# Fitting an antibody to a TerB family protein

A glutamate on a loop places a negative charge beside the helices of this binding site. It belongs to the target, a TerB family tellurite resistance protein from Flavobacteriaceae.

Target sequence: MENTALNTTLFENLGKVFYAIANADRNLHENEIARLKAEIEKYWKPIFAEAPYSMAYYIWHAFERCRSNKLAADKAFEEFALYFEQEPGPFTAEIRQLILDTANAIAAAYADKNKSELILLAKLQLLLK

The binder is an antibody Fv, with its heavy chain (HC) and light chain (LC) each numbered sequentially.

Starting design: VH: QVQLVQSGAEVKKPGASVKVSCKASGYSYTFNLIHWVRQAPGQGLEWIGKINLESGKAHFNQKFEDRATLTVDRSTSTVYMELSSLRSEDTAVYYCAKQSLTSLGYWGQGTTVTVSS VL: DIQMTQSPSSLSASVGDRVTITCRTSGNVDIYLAWYQQKPGKAPKLLIYNVKRLRDAVPSRFSGSGSGTDYTLTISSLQPEDFATYYCQHSGELPWTFGGGTKVEIK

Folding the sequences together gives this model.
Amino acid sequence: MENTALNTTLFENLGKVFYAIANADRNLHENEIARLKAEIEKYWKPIFAEAPYSMAYYIWHAFERCRSNKLAADKAFEEFALYFEQEPGPFTAEIRQLILDTANAIAAAYADKNKSELILLAKLQLLLK
Amino acid sequence: QVQLVQSGAEVKKPGASVKVSCKASGYSYTFNLIHWVRQAPGQGLEWIGKINLESGKAHFNQKFEDRATLTVDRSTSTVYMELSSLRSEDTAVYYCAKQSLTSLGYWGQGTTVTVSS
Amino acid sequence: DIQMTQSPSSLSASVGDRVTITCRTSGNVDIYLAWYQQKPGKAPKLLIYNVKRLRDAVPSRFSGSGSGTDYTLTISSLQPEDFATYYCQHSGELPWTFGGGTKVEIK
Repeated sequence: MENTALNTTLFENLGKVFYAIANADRNLHENEIARLKAEIEKYWKPIFAEAPYSMAYYIWHAFERCRSNKLAADKAFEEFALYFEQEPGPFTAEIRQLILDTANAIAAAYADKNKSELILLAKLQLLLK
Repeated sequence: QVQLVQSGAEVKKPGASVKVSCKASGYSYTFNLIHWVRQAPGQGLEWIGKINLESGKAHFNQKFEDRATLTVDRSTSTVYMELSSLRSEDTAVYYCAKQSLTSLGYWGQGTTVTVSS
Repeated sequence: DIQMTQSPSSLSASVGDRVTITCRTSGNVDIYLAWYQQKPGKAPKLLIYNVKRLRDAVPSRFSGSGSGTDYTLTISSLQPEDFATYYCQHSGELPWTFGGGTKVEIK
């Protein structure tokens, strides 16, 4: 019960950080959303296949809430960072690396990475080290 | 830090059963799946099955499904693997391992089971 | 069941050599492939997961590559502590299976 609630909060905060990367230049592209969907299916879903909930639902629910509220990318990043610092247990070395790989994949889906995306990716790498 | 400590070596006669324990300590939020893998002398690794520490749900390699039982004591975070109707080819080191992502990231020290007449 | 064919079964190499171990699978395992190192009398140790991701504290001389049914573990400059048996393993479906192993001996 509590582990289930903690896991869903993890995925909500993943939605926030992935939204922050995708929205770093205030221009959220369909290619970035499609890439995040592919990353979830391939790398994330198999890890949580026995969970009694859909991890993808919570990632997307948080992502879509950020998008429809037009939350600033740096604010969404800050909310993720606070969660990571307060609840470090879920963030094993392997999970931290997977978050970085997913964030880089989202940023690479857009034709030219801009400075805002590169800055947030660098901040994410420093945070998760 | 995740640690897995297994029970000691066993010597059994053909037809008997063996029950090996694996006590988990140190907590990981993301994965509560314990796998069992064996290694016959001079041989490779063979997957026996897995059990979810939270639900007690187990899955088995079909080769072992009629002889293997996995159970959990959640109060002590201990998993038990029982193998019945032992044969000489069941002589092996039996490992428990904890899943990390989709791989086996943490391993017990192994339990030698010897089956001889 | 997906069968894992590992080659070579053994090899002997000198310190500093580049060593390549291959793993061929009977069905597509996509990214769900791992490599383990096992030293005599010890449990296996996870080196590489998801084909190419190094486990924390694993030296950068180890690398993994491949896709579909053909996968490779490479040691770019063999060190004396790399004497061990190496196993590939898939987790693409149940049951999980391991390759037959490659024993690496250092001259």

Every structure and outcome here is computed, not measured. Each round makes one or more swaps in the best design so far and is compared with it.

## 1. HC Y27T

HC Tyr27, in CDR-H1, hydrogen-bonds to target Asn3. What happens with the shorter threonine?

The prediction is essentially unchanged, and tyrosine stays. Threonine makes no lasting target contact, while LC Arg55 gains packing against target Glu94. The hydrogen bond seems dispensable.

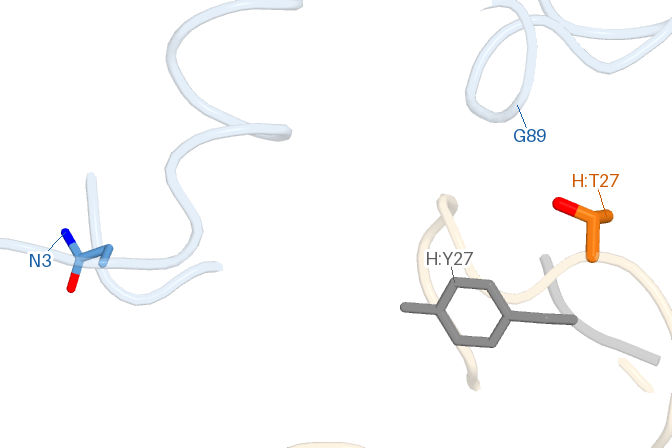
HC Y27T, with the old side chain in gray, the new one in orange, and target Asn3 and Gly89 in blue. Here and below, any dashes link polar atoms that lie close in one sampled model; the description keeps to bonds found in a majority of the models.

## 2. LC I31M

LC Ile31, in CDR-L1, rests against target Lys42 and Tyr43. How does methionine, another hydrophobic residue, compare?

It comes out far behind in the prediction and is dropped. No reliable pose emerges, but isoleucine's compact, branched shape may fit where a longer, flexible chain does not.

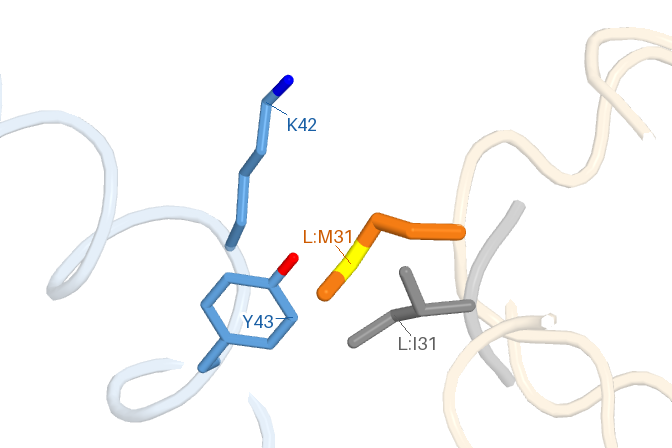
LC I31M beside target Lys42 and Tyr43.

## 3. HC F31I + LC Y49F

HC Phe31, in CDR-H1, touches target Ile47, and framework residue LC Tyr49 lies against target Glu94. What if the first becomes isoleucine and the second phenylalanine?

The pair underperforms in silico and is set aside. HC Ile31 reaches target Ile47 and Phe48, and LC Phe49 still meets Glu94. These contacts don't explain the decline, and neither swap can be blamed alone.

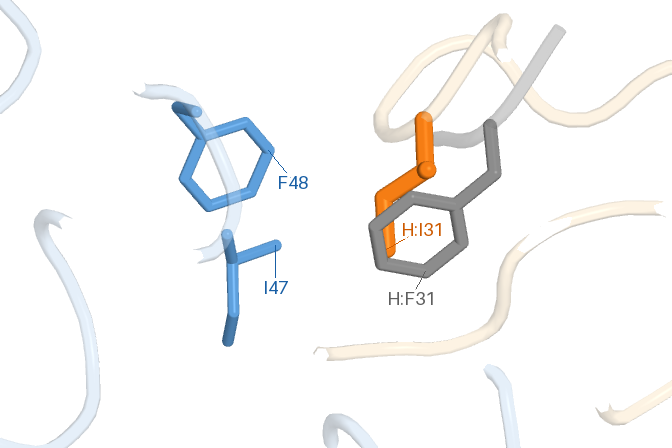
HC F31I beside target Ile47 and Phe48.

## 4. HC Y27F + LC N50K

HC Tyr27 hydrogen-bonds to target Asn3, while LC Asn50, in CDR-L2, grazes target Tyr43. What do phenylalanine and lysine do in their respective places?

Together they are strongly disfavored by the calculation, and neither is kept. The pose is uncertain. Since round 1 tolerates losing HC Tyr27, the long, charged lysine is the likelier cause, though it is not tested alone.

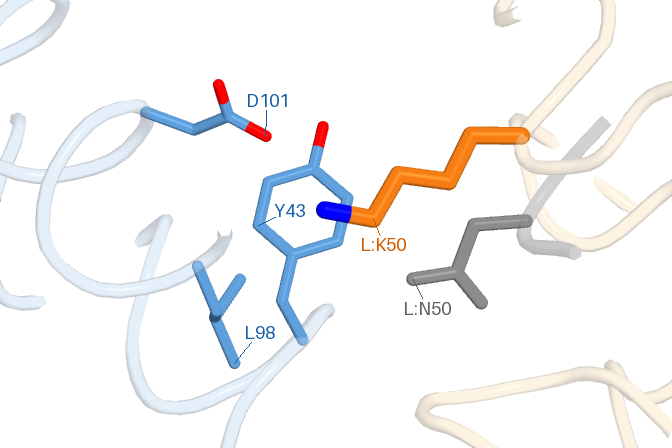
LC N50K with target Tyr43, Leu98 and Asp101.

## 5. LC Y32D

LC Tyr32, in CDR-L1, hydrogen-bonds to the backbone of target Lys42 and leans on Pro46. How does aspartate fare here?

The swap is predicted to destabilize the complex greatly, so tyrosine remains. The binder can no longer be placed reliably. A short carboxylate probably cannot replace either the hydrogen-bond donor or the ring against proline.

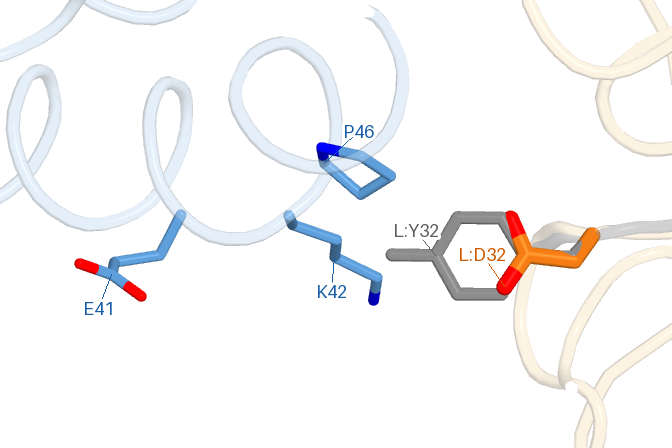
LC Y32D laid onto the earlier design's pose, with target Glu41, Lys42 and Pro46.

## 6. HC K50N

HC Lys50, in CDR-H2, forms a salt bridge with the target's loop glutamate, Glu50. What follows from a neutral asparagine?

The variant falls far behind in the prediction and is discarded. It yields no trustworthy pose, plausibly because asparagine lacks both the charge and the reach of lysine.

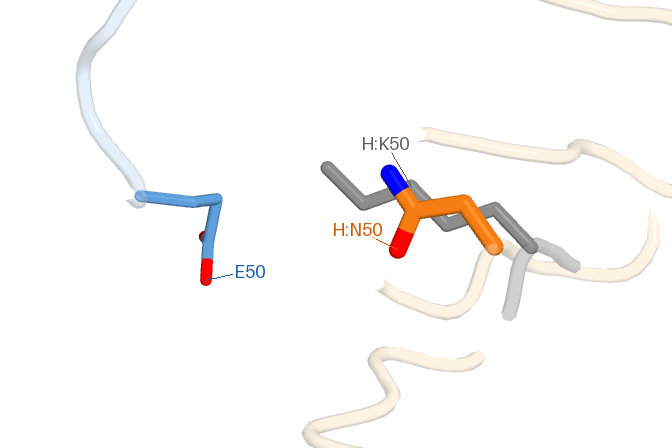
HC K50N beside target Glu50.

## 7. HC T30P + HC L33N

In CDR-H1, HC Thr30 touches target Pro90, and HC Leu33 only brushes target Glu50. What if they become proline and asparagine?

This pair is predicted to stabilize the complex and gives the new best design so far. The pose shifts, with HC Pro30 nestling against target Leu10, Phe48 and Pro90. HC Asn33 only skims target Glu50, against which HC Asn52 now packs. Proline's rigid, nonpolar ring may suit the hydrophobic patch, but the credit belongs to the pair.

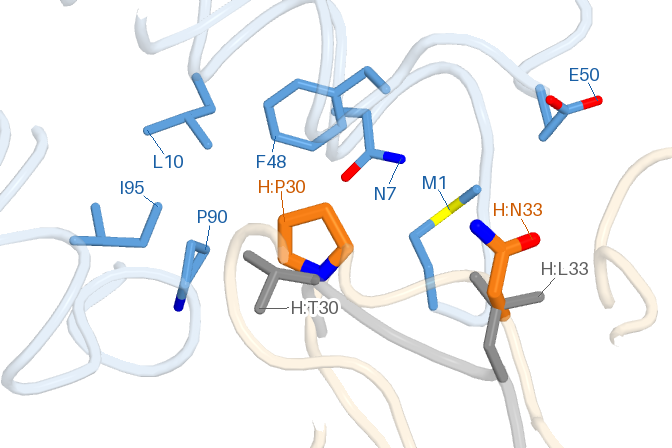
HC T30P + HC L33N among target residues including Leu10, Phe48, Glu50 and Pro90.

## 8. HC L101K

HC Leu101, in CDR-H3, sits against target Ile47, Glu94 and Ile95. How does lysine suit these mixed neighbors?

It underperforms by a wide margin in silico, and leucine is retained. No dependable pose results. Burying a charge beside the isoleucines probably costs more than pairing with the glutamate could repay.

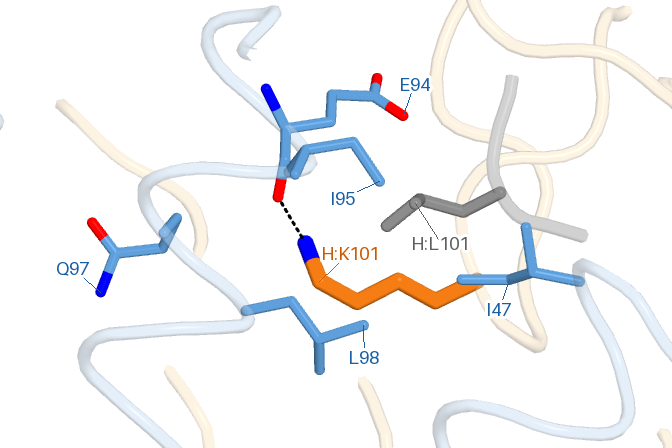
HC L101K with target Ile47, Glu94, Ile95, Gln97 and Leu98.

## 9. LC D30N

LC Asp30, in CDR-L1, makes a salt bridge with target Lys42. What does asparagine, similar in shape but uncharged, change?

The calculation strongly disfavors it, so aspartate stays. The pose is unresolved, but with size nearly constant, the lost charge is the likely explanation.

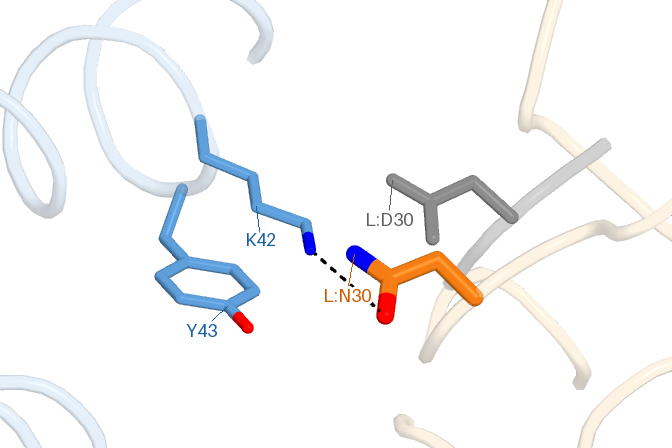
LC D30N beside target Lys42 and Tyr43.

## 10. LC Y32N

LC Tyr32 still engages the target's Lys42 backbone and Pro46. How does asparagine perform there?

It comes out behind in the prediction and is not kept. LC Asn32 has no consistent target contact, although hydrogen bonds appear between the HC Pro30 backbone and target Asn7, and between HC Asn33 and target Glu50. Together with round 5, this suggests that tyrosine's ring and reach matter, whatever the replacement's charge.

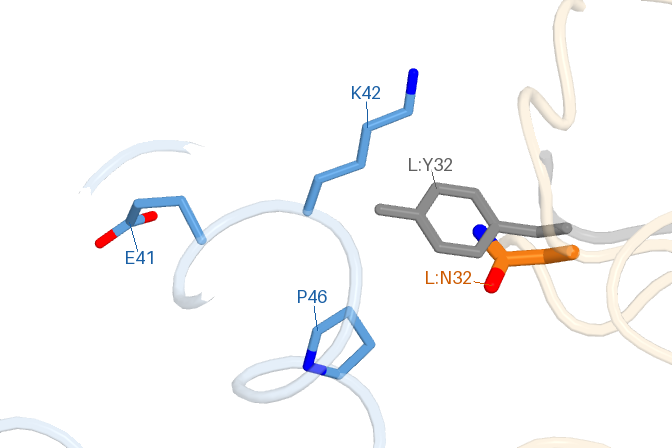
LC Y32N with target Glu41, Lys42 and Pro46.

## 11. HC F31I

In the current pose, HC Phe31 contacts target Ile95. What does isoleucine do as a single swap?

It outperforms phenylalanine in silico and is carried forward. HC Ile31 settles against target Ile47 and Phe48. The HC Pro30 backbone gains a hydrogen bond to target Asn7, as does HC Ser55 to the backbone of target Glu50. The smaller side chain may let the loops seat more closely. The contrast with round 3 could reflect the absence of LC Y49F, the remodelled CDR-H1, or both.

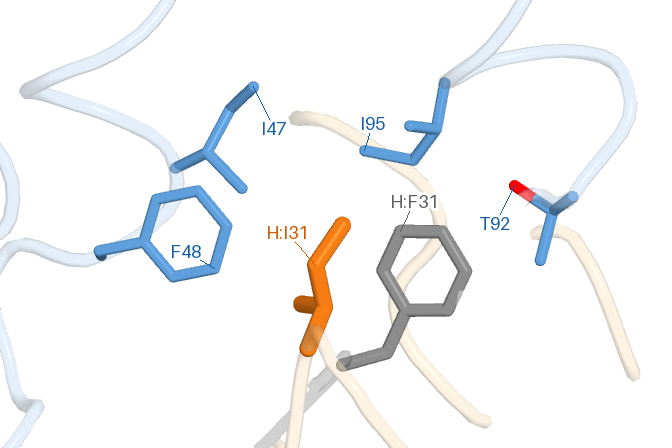
HC F31I with target Ile47, Phe48, Thr92 and Ile95.

## 12. HC P30G

HC Pro30 now touches target Leu10, Phe48, Pro90 and Ile95, and its backbone hydrogen-bonds to Asn7. What happens with glycine?

The swap is predicted to destabilize the complex sharply, and proline stays. The backbone hydrogen bond survives, but the packing disappears. Proline's nonpolar surface, and perhaps its stiffness, appear to be what counts.

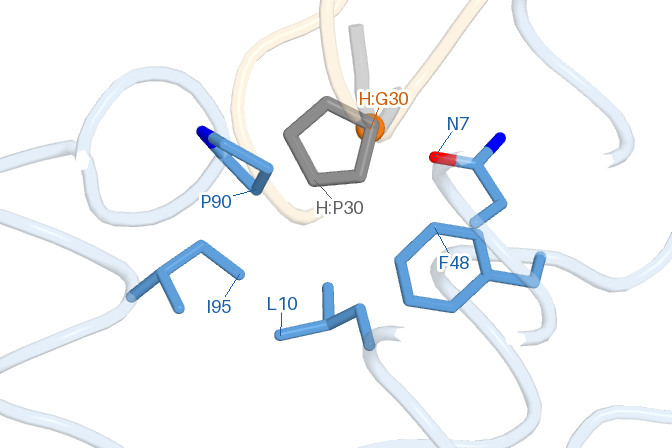
HC P30G with target Asn7, Leu10, Phe48, Pro90 and Ile95.

## 13. LC N50E

LC Asn50 makes only glancing contact with target Tyr43. What does a negatively charged glutamate bring?

It is disfavored by the calculation and dropped. The binder adopts a different pose, where LC Glu50 hydrogen-bonds to and lies against target Tyr58. These new contacts apparently do not make up for leaving the earlier arrangement. A small neutral residue may suit this position, which would also fit round 4.

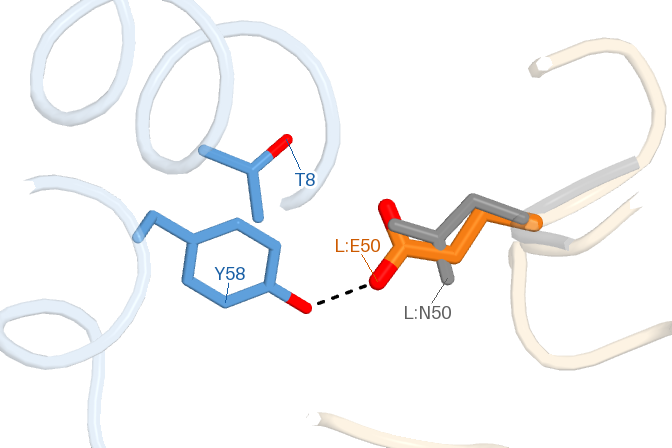
LC N50E, with the old binder laid onto the new pose, near target Thr8 and Tyr58.

## 14. HC Y29T

HC Tyr29, in CDR-H1, rests on target Leu6 and Pro90. How does the smaller threonine compare?

It comes out ahead in the prediction and is kept. HC Thr29 meets target Thr92 instead, and HC Glu54 gains a hydrogen bond to target Tyr53. Less bulk here may let the neighboring loop settle better.

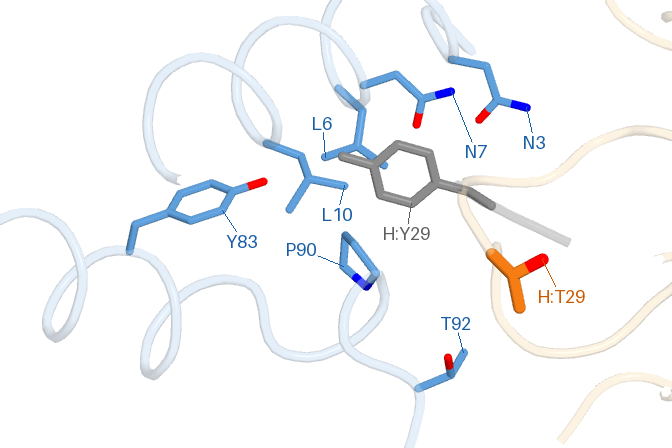
HC Y29T among target residues including Leu6, Pro90 and Thr92.

## What the target wants

The best design overall carries HC Y29T + T30P + F31I + L33N, all in CDR-H1, with LC unchanged. It far outperforms the starting design in silico, and its interface is predicted with confidence.

Final design: VH: QVQLVQSGAEVKKPGASVKVSCKASGYSTPINNIHWVRQAPGQGLEWIGKINLESGKAHFNQKFEDRATLTVDRSTSTVYMELSSLRSEDTAVYYCAKQSLTSLGYWGQGTTVTVSS VL: DIQMTQSPSSLSASVGDRVTITCRTSGNVDIYLAWYQQKPGKAPKLLIYNVKRLRDAVPSRFSGSGSGTDYTLTISSLQPEDFATYYCQHSGELPWTFGGGTKVEIK

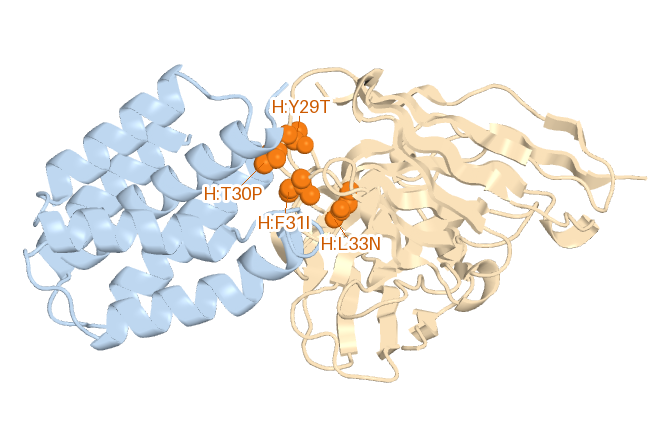
The final complex, with the target in pale blue, the binder in pale orange, and side chains that differ from the start as orange spheres.

The predictions favor nonpolar side chains against the target's Leu10, Ile47, Phe48, Pro90 and Ile95. These are proline at HC 30, leucine at HC 101 and, in the remodelled loop, isoleucine at HC 31. Beside them, threonine is preferred to tyrosine at HC 29.

Around that patch, they favor matched charges: HC Lys50 for target Glu50, and LC Asp30 for target Lys42. In the final model, HC Asn33 also hydrogen-bonds to Glu50, while LC Arg53 and Arg55, both untested, pair with target Asp101 and Glu94. The target helix from Lys42 to Pro46 is best served by branched LC Ile31 and aromatic LC Tyr32.

The calculations argue against neutralizing either tested salt bridge, putting lysine at HC 101 or methionine at LC 31, shrinking HC Pro30 or LC Tyr32, and probably adding a charge at LC 50.